# Notebook: a 78-residue minibinder on a SnoaL-like domain

The target was a SnoaL-like domain protein from Caballeronia: MNIQRSQKTLASLIAAVILSAAHLPAHAAATHEFTDKDRQEVKDVFLRQAAAATAHDIVAFEGVFASAPAGQPDPVVLVARPYRFWGKPALIAHFKETFKGVWKFNPNVDSIKIIPLTADVAQLYAETQITGGPLDVPSKAAPYLVYEVAVRTAEGWRIAAIVPLAAQAQ

The starting design, a minibinder of 78 residues, was: MSDDERARELIRRMREAVEEQDLDVDEQADLYDQSLDVAKRMKNKRLKAALLDALGDVAFMALFGYYDELMRRIRERR

The predicted pose of the binder on its target:
């Protein structure tokens, strides 16, 4: 009578498999923390953004922003008082026009604040002197309160959001 | 109206626009075109510099938003 033994053996194997699955390690959270190295990398990508913008280097400038992962929405945004640019192509199209005039993005390095929200997402604040205008008129400069979000990507830390706020009435 | 009188009126309009931050992009393009047109005829150097300075304030106000559209509309009117 091997049928009842086979059924009991199969039931024992199913229970063993279920128990083995229950003893799989809890997701070992790949617990990477936000480290001092990450803080420096977020600062570095922001300073590369500033340098590329001031140099009008559109290729280097684009390279500081996050890319959409395959099948995922574009994470890049710029929000200013009257206008919003949704996605990296719209932001880059704007700065291609802006770089035809005067543009200088000069952060006060000592003002930089970096606040991690997760191991992979950080807020950044910097006081920044922005100079700009078309070439046919005198350029203007004003202090800005610049808020940004940086995200960890496969290529390193990248900028995902920019919110530039005028610090004073112009 | 003389060019100098027109420049003083344009400066006044542009200063109000910057203070109120409420001119639409068509109005900004009109101010931009009129100011550049007047400026190229002006002989009063001090007043011309003031006109171009006020126009610079309008252009700077447009940064982060209307600048691309403003410059497109100015180029189309040329």
């Amino acid at each position: 009578m091997n049928i009842q033994r086979s059924q009991k053996t199969l039931a024992s194997l199913i229970a063993a498999v279920i128990l083995s699955a229950a003893h799989l390690p809890a997701h070992a959270a790949a617990t990477h923390e936000f480290t001092d190295k990450d803080r420096q990398e977020v600062k570095d990508v922001f300073l590369r953004q500033a340098a590329a913008a001031t140099a009008h280097d559109i290729v280097a400038f684009e390279g500081v922003f996050a890319s959409a992962p395959a099948g995922q929405p574009d994470p890049v945004v710029l929000v200013a008082r009257p206008y919003r640019f949704w996605g990296k192509p719209a932001l880059i199209a704007h700065f291609k026009e802006t770089f035809k005039g005067v543009w200088k993005f000069n952060p006060n390095v000592d003002s930089i604040k970096i606040i991690p929200l997760t191991a992979d997402v950080a807020q950044l604040y910097a006081e920044t002197q922005i100079t700009g205008g078309p070439l046919d008129v005198p350029s203007k400069a004003a202090p800005y309160l610049v808020y940004e979000v940086a995200v960890r990507t496969a290529e390193g830390w990248r900028i995902a959001a920019i919110v530039p706020l005028a610090a004073q009435a112009q | 109206m003389s060019d100098d009188e027109r420049a003083r009126e344009l400066i006044r309009r542009m200063r109000e626009a910057v203070e109120e931050q409420d001119l639409d992009v068509d109005e900004q393009a009109d101010l931009y075109d009129q100011s550049l047109d007047v400026a190229k005829r002006m002989k009063n150097k001090r007043l011309k510099a003031a006109l171009l300075d006020a126009l610079g304030d309008v252009a700077f106000m447009a940064l982060f938003g209307y600048y691309d559209e403003l410059m497109r509309r100015i180029r189309e009117r040329r």

Every structure here was predicted by computer, and the verdicts on binding were drawn from scores of those predicted interfaces, not from experiments.

## The site

The target offered a mixed surface. Its strands supplied a largely nonpolar floor, including Ala80, Trp103, Ile130, Gly132 and Tyr144, with the charged Lys140 nearby. Its loops added Arg81, Pro82, Pro134, Asp136, Val137 and Pro138, and its helices added His94, Glu97, Thr98 and Lys100.

The starting binder met this surface mostly with helix 3. Its Phe60, Leu63 and Phe64 lay on the strands, its Leu52 and Leu55 met Pro138 and Val137, and its Asp53 and Asp57 paired with the target's Lys140. From helix 2, Tyr32 reached Asp136; from helix 4, Asp68 and Arg75 reached His94 and Glu97. Each step below changed one or two binder residues in the best design so far.

## The first helix

Step 1 was Arg13Glu, a reversal of charge on helix 1. Arg13 had no lasting contact with the target. The mutant was less likely to bind, by the model, so the starting design was kept. Glu13 was not placed confidently enough to read any contacts, and nothing at the interface explains the drop.

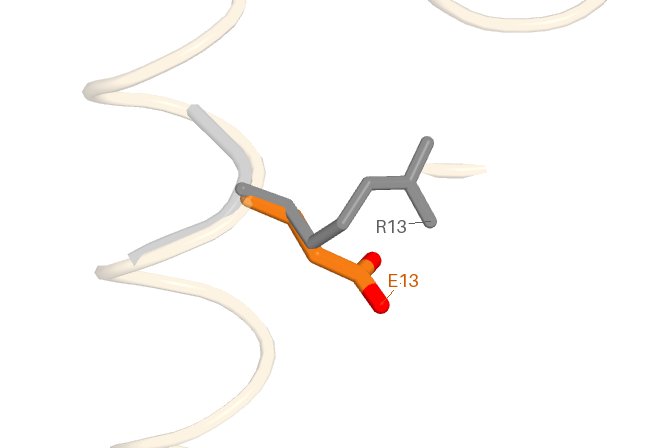
Close-up of Arg13Glu, with the old side chain in gray and the new one in orange; target residues would be blue, but none is close enough to be drawn. The close-ups each come from a single predicted structure, whose polar contacts are dashed; the text goes by what most predictions agree on, which may be fewer bonds.

## The loop edge: Arg81, Asp136 and Pro138

Step 2 paired two mutations, Gln21Glu/Leu36Lys. Gln21, in a binder loop, had hydrogen-bonded to the target's Arg81. Leu36, on helix 2, had only brushed the target's Asp136 and Val137. The pair was more likely to bind, by the model, and became the best design so far. Glu21 now formed a salt bridge with Arg81, while Lys36 formed one with Asp136 and also hydrogen-bonded to that residue's backbone. Opposite charges at both places probably helped, though the pair cannot say which mattered more.

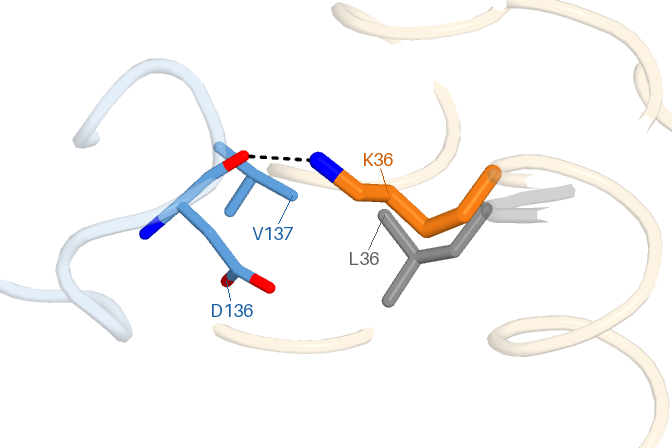
Close-up of Leu36Lys, with the target's Asp136 and Val137.

Step 3 was Leu52Arg on helix 3, where Leu52 had packed against the target's Pro138. The model rated it less likely to bind, and the step 2 design stayed in place. Arg52 still lay against Pro138 and hydrogen-bonded to the backbone of Asp136, but Lys36 lost its own hydrogen bond to that backbone. The new bond may simply have replaced an old one, at the cost of a nonpolar side chain beside a proline.

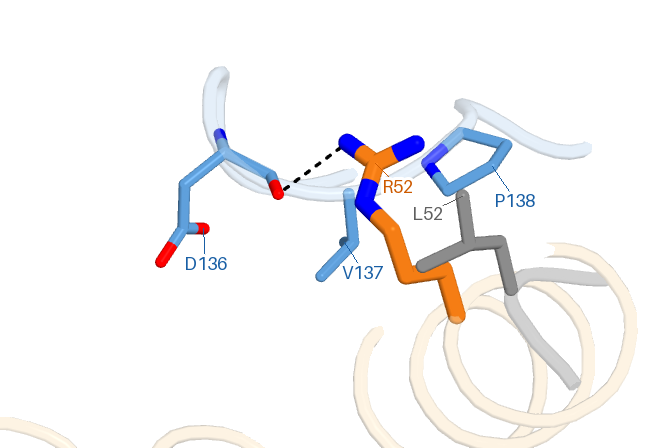
Close-up of Leu52Arg, with the target's Asp136, Val137 and Pro138.

## Helices 3 and 4 over the strands

Step 4 combined Lys43Arg/Tyr66Pro. Lys43, in a loop, had no lasting contact with the target, and Tyr66, at the start of helix 4, made only a faint one with the target's Tyr83. This design was more likely to bind, by the model, and was carried forward. Neither new side chain settled on the target. Nearby, the backbone of Gly65 gained a hydrogen bond to Tyr83 and Met71 came to rest on Glu97, while the backbone of Leu63 lost its hydrogen bond to His94. A small shift of helix 4 could account for this, but the contacts do not settle it.

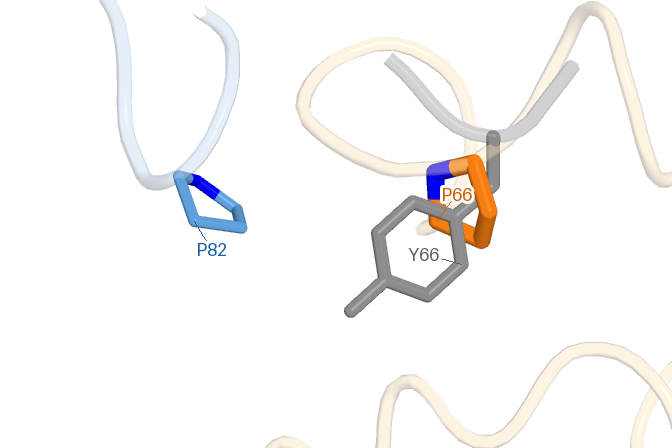
Close-up of Tyr66Pro, with the target's Pro82.

Step 5 was Leu63Phe/Phe64Met, two neighbors on helix 3. Leu63 had packed on the target's Trp103 and Gly132, and Phe64 on Trp103, Ile130 and Tyr144. The double mutant was far less likely to bind, by the model, and was dropped. Phe63 kept its partners and added Thr98, but Met64 held only Tyr144. Contacts made by Tyr32, Gly65 and Met71 also thinned. Losing the broad aromatic ring at 64 is a plausible cause, although Phe63 was changed at the same time.

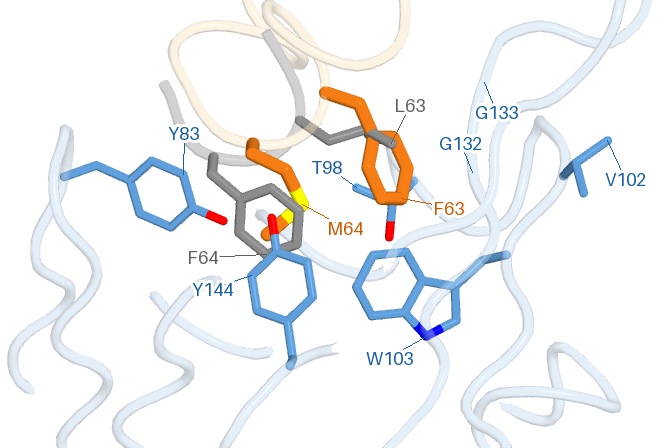
Close-up of Leu63Phe and Phe64Met, with target residues including Thr98, Trp103, Gly132 and Tyr144.

Step 6 was Asp57Glu/Tyr67His. Asp57, on helix 3, had packed on the target's Lys140 and formed a salt bridge with it. Tyr67, on helix 4, had lain against Glu97, Thr98 and Pro134. Again the result was far less likely to bind, by the model, and the step 4 design remained the best. Glu57 still touched Lys140 but without the salt bridge, and His67 made only passing contact with Glu97 and Thr98. Asp53 lost its backbone hydrogen bond to Lys140 as well. A weaker hold on Lys140 and a smaller ring at 67 may both have contributed.

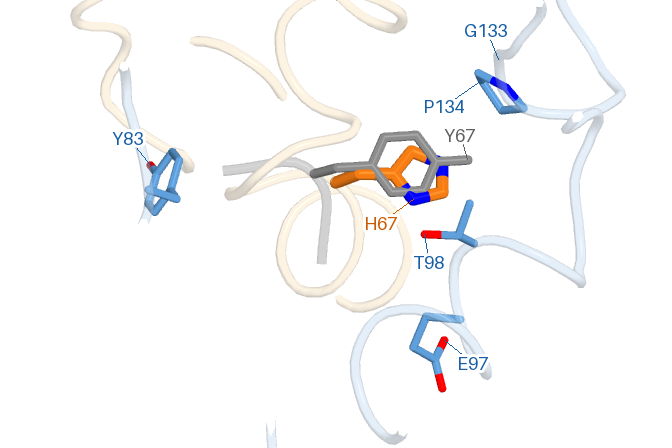
Close-up of Tyr67His, with target residues including Glu97, Thr98 and Pro134.

## The stretch facing Pro138 and Lys140

Step 7 was Gly56Glu/Arg78Gln. Gly56, on helix 3, sat lightly beside the target's Val137, Pro138 and Lys140, while Arg78, near the binder's end, formed a salt bridge with Asp136. The model made this pair far less likely to bind, and it was set aside. Neither new residue was placed with confidence, so there were no contacts to compare. A side chain at 56 may be too bulky for a spot that glycine fills, and the loss of Arg78's charge may also have hurt.

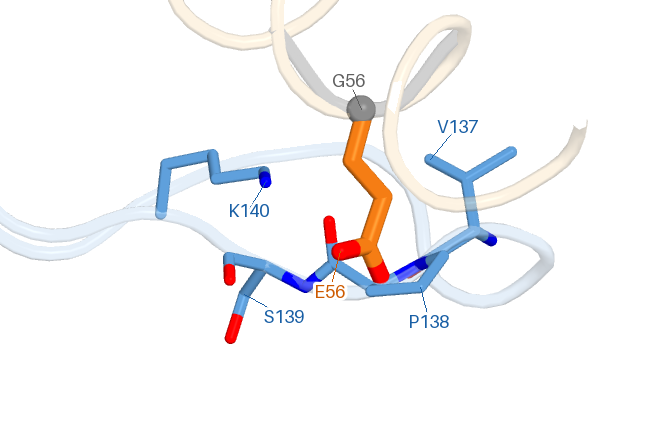
Close-up of Gly56Glu laid onto the earlier design's pose, with the target's Val137, Pro138, Ser139 and Lys140.

Step 8 was Leu52Ile, which left the side chain at the Pro138 contact nonpolar and the same size but changed its branching. Even so, it was far less likely to bind, by the model, and was not kept. Ile52 had no reliable placement. The different shape may fit poorly here, but no contact shows it.

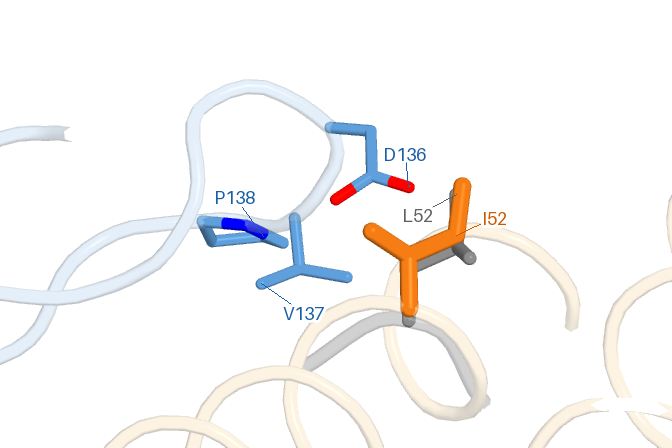
Close-up of Leu52Ile laid onto the earlier design's pose, with the target's Asp136, Val137 and Pro138.

Step 9 was Asp53Leu. Asp53 had held the target's Lys140 twice over, with a salt bridge and a backbone hydrogen bond. Its replacement was far less likely to bind, by the model, and the best design so far did not change. The model gave Leu53 no trustworthy position. The likely reason is that leucine has no charge to offer a lysine.

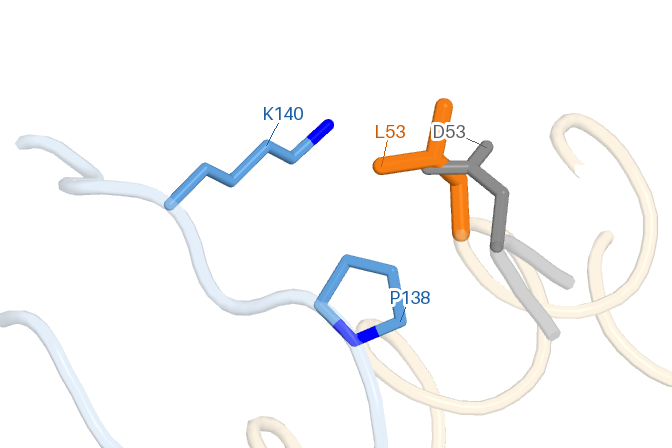
Close-up of Asp53Leu, with the target's Pro138 and Lys140.

## Asp136 and Glu97

Step 10 was Tyr32Leu/Arg75His. Tyr32, on helix 2, had packed on the target's Pro134, Asp136 and Val137 and hydrogen-bonded to Asp136. Arg75, on helix 4, had a salt bridge with Glu97, despite the like charge of Lys100 close by. Together the changes were far less likely to bind, by the model, and were rejected. Neither Leu32 nor His75 kept a lasting contact, and Lys36 lost its hydrogen bond to the backbone of Asp136. Two polar links disappeared at once, which probably mattered, but their shares cannot be separated.

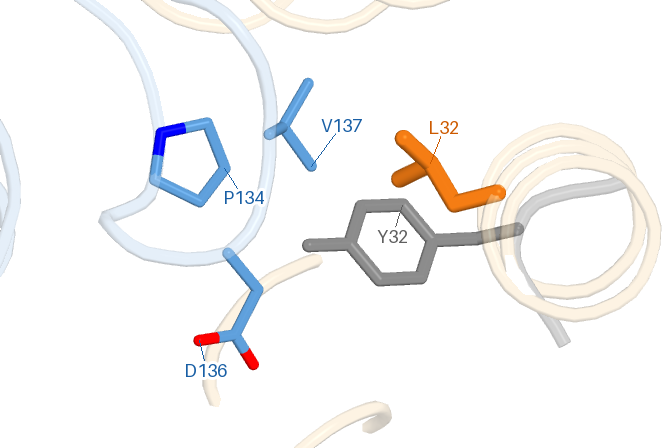
Close-up of Tyr32Leu, with the target's Pro134, Asp136 and Val137.

## Helix 3 again, then helix 2

Step 11 was Gly56Tyr, a second change at the glycine that lay lightly beside Val137, Pro138 and Lys140. It was far less likely to bind, by the model, and was discarded. Tyr56 was not confidently placed. As this mutation was made alone, it supports the idea that bulk is unwelcome at 56.

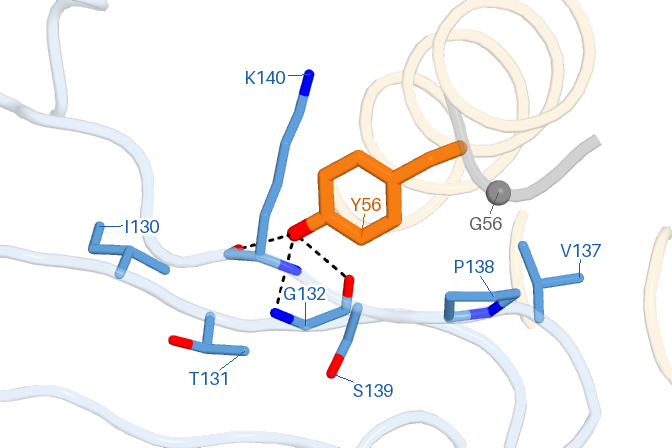
Close-up of Gly56Tyr, with target residues including Val137, Pro138 and Lys140.

Step 12 was Gln28Met on helix 2, at a position with no lasting target contact. The change was more likely to bind, by the model, and gave a new best design. Met28 did not touch the target either. The only gain was at Phe64, which now also packed on the target's Ala80, and how a change at 28 would bring that about is unclear.

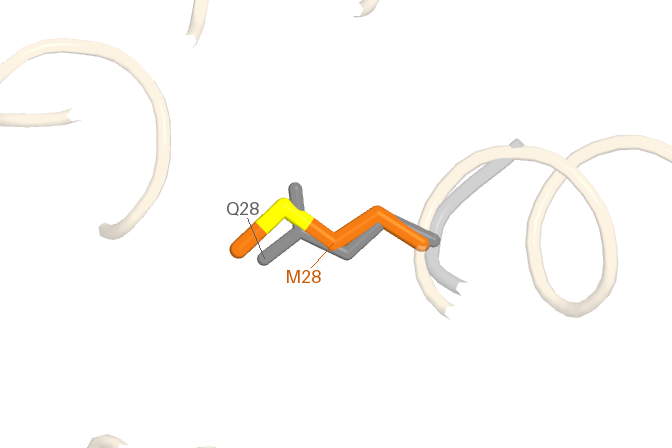
Close-up of Gln28Met, with no target residue close enough to be drawn.

## Trp103, Gly132 and the reach of helix 4

Step 13 was Leu63Thr/Met71Glu. Leu63 had packed on the target's Trp103 and Gly132, and Met71 on Glu97 and Pro134. The pair was far less likely to bind, by the model, and went no further. Thr63 kept Trp103 but lost Gly132, though its backbone hydrogen-bonded to His94. Glu71 scarcely met Pro134. Less nonpolar surface at both positions, plus a negative charge brought near Glu97, would fit the result.

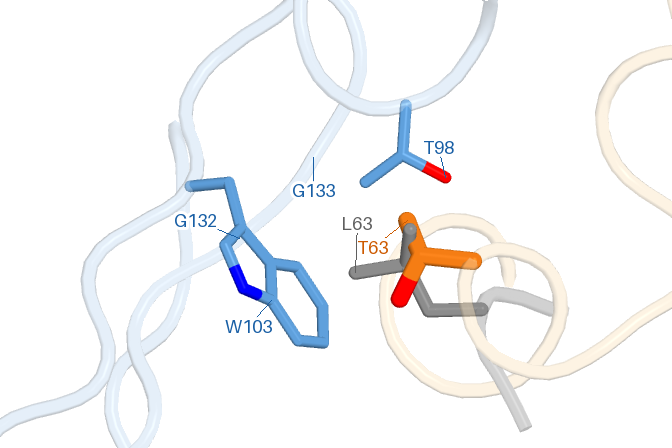
Close-up of Leu63Thr, with the target's Thr98, Trp103, Gly132 and Gly133.

Step 14 was Leu63Met/Arg75Tyr. Leu63 was again on Trp103 and Gly132, and Arg75 again paired with Glu97. This version was less likely to bind, by the model, so the step 12 design stood. Met63 kept both partners and its backbone gained a hydrogen bond to His94, while Tyr75 hydrogen-bonded to Asp136. However, the salt bridge to Glu97 was gone, and Tyr67 and Met71 no longer packed there. That loosened hold on Glu97 is the likelier cause.

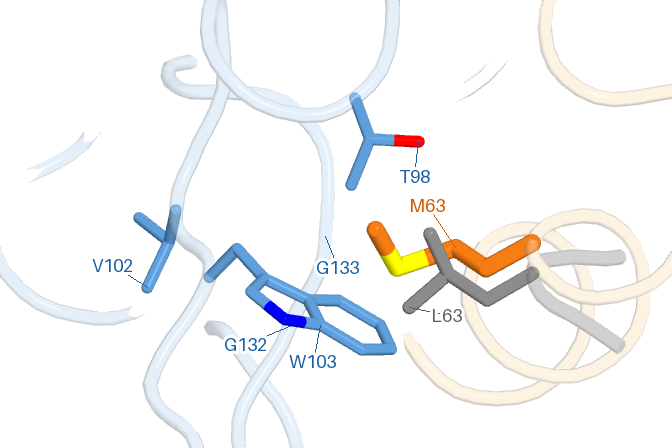
Close-up of Leu63Met, with target residues including Thr98, Trp103 and Gly132.

## Pro134, Val137 and the loop edge

Step 15 was Ala59Met on helix 3, where Ala59 had packed on the target's Pro134. It was more likely to bind, by the model, and was carried forward. Met59 covered both Pro134 and Val137, although Tyr32 and Tyr67 gave up their contacts with Pro134. The longer nonpolar side chain probably made better use of this patch.

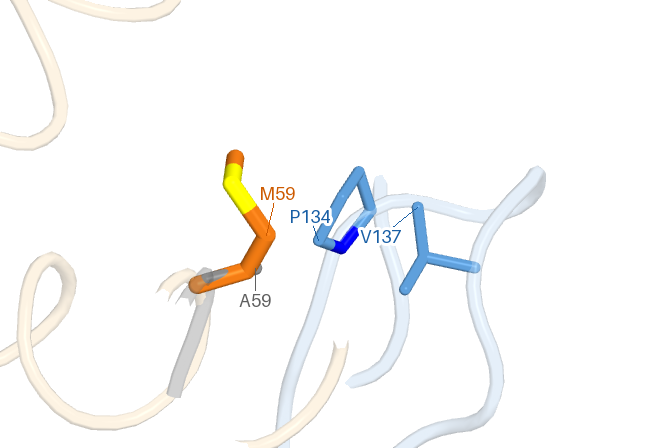
Close-up of Ala59Met, with the target's Pro134 and Val137.

Step 16 was Glu21Arg/Tyr32His. Glu21 had its salt bridge with the target's Arg81, and Tyr32 hydrogen-bonded to Asp136 while packing on Asp136 and Val137. The pair was about as likely to bind as before, by the model, so the step 15 design was retained. Arg21 now sat near Arg81, like charge beside like, and His32 kept the hydrogen bond but not the packing. Keeping that bond may have limited the damage.

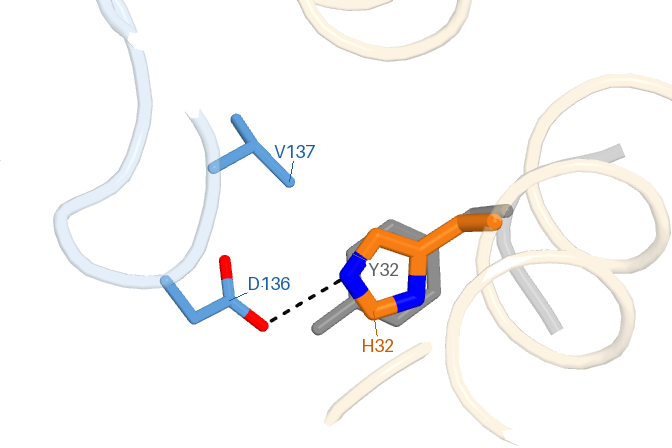
Close-up of Tyr32His, with the target's Asp136 and Val137.

## The finished design

The step 15 design was the best overall, carrying Gln21Glu, Gln28Met, Leu36Lys, Lys43Arg, Ala59Met and Tyr66Pro: MSDDERARELIRRMREAVEEEDLDVDEMADLYDQSKDVAKRMRNKRLKAALLDALGDVMFMALFGPYDELMRRIRERR

It was far more likely to bind than the starting design, by the model, and its interface was predicted with confidence.

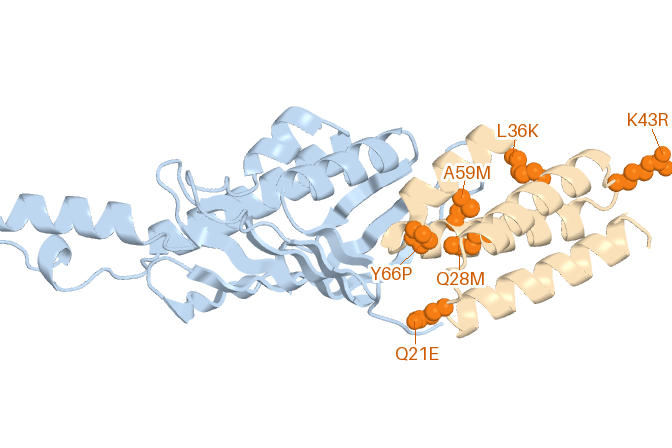
The whole final complex, with the target in pale blue, the binder in pale orange, and the side chains that differ from the start shown as orange spheres.

## What this target wants from a binder

The predictions favor a nonpolar center with charged partners around it. Over the target's strands, they favor keeping Phe64 aromatic and Leu63 nonpolar, though every test there came with a second mutation. Phe60 spans the same floor but was never varied. Beside Pro134 and Val137, a long nonpolar side chain at 59 is favored over alanine, and at 52 leucine did better than either arginine or isoleucine against Pro138.

The target's Lys140 calls for acids. Asp53 has the clearest support, since it was tested alone; Asp57 seems preferable to glutamate, but that change was paired. Lys36 suits Asp136, and a hydrogen-bonding side chain at 32 looks useful there too. On helix 4, Arg75 facing Glu97, with Tyr67 and Met71 alongside, is favored with less certainty. Glu21 matches Arg81 in charge, yet reversing it alongside Tyr32His changed little, so that position remains open.

The main things to avoid are any side chain at Gly56, loss of the negative charge facing Lys140, and a negative charge at 71 near Glu97. Positions 13 and 28 are a caution: neither touched the target, yet both shifted the prediction, for reasons the contacts do not reveal.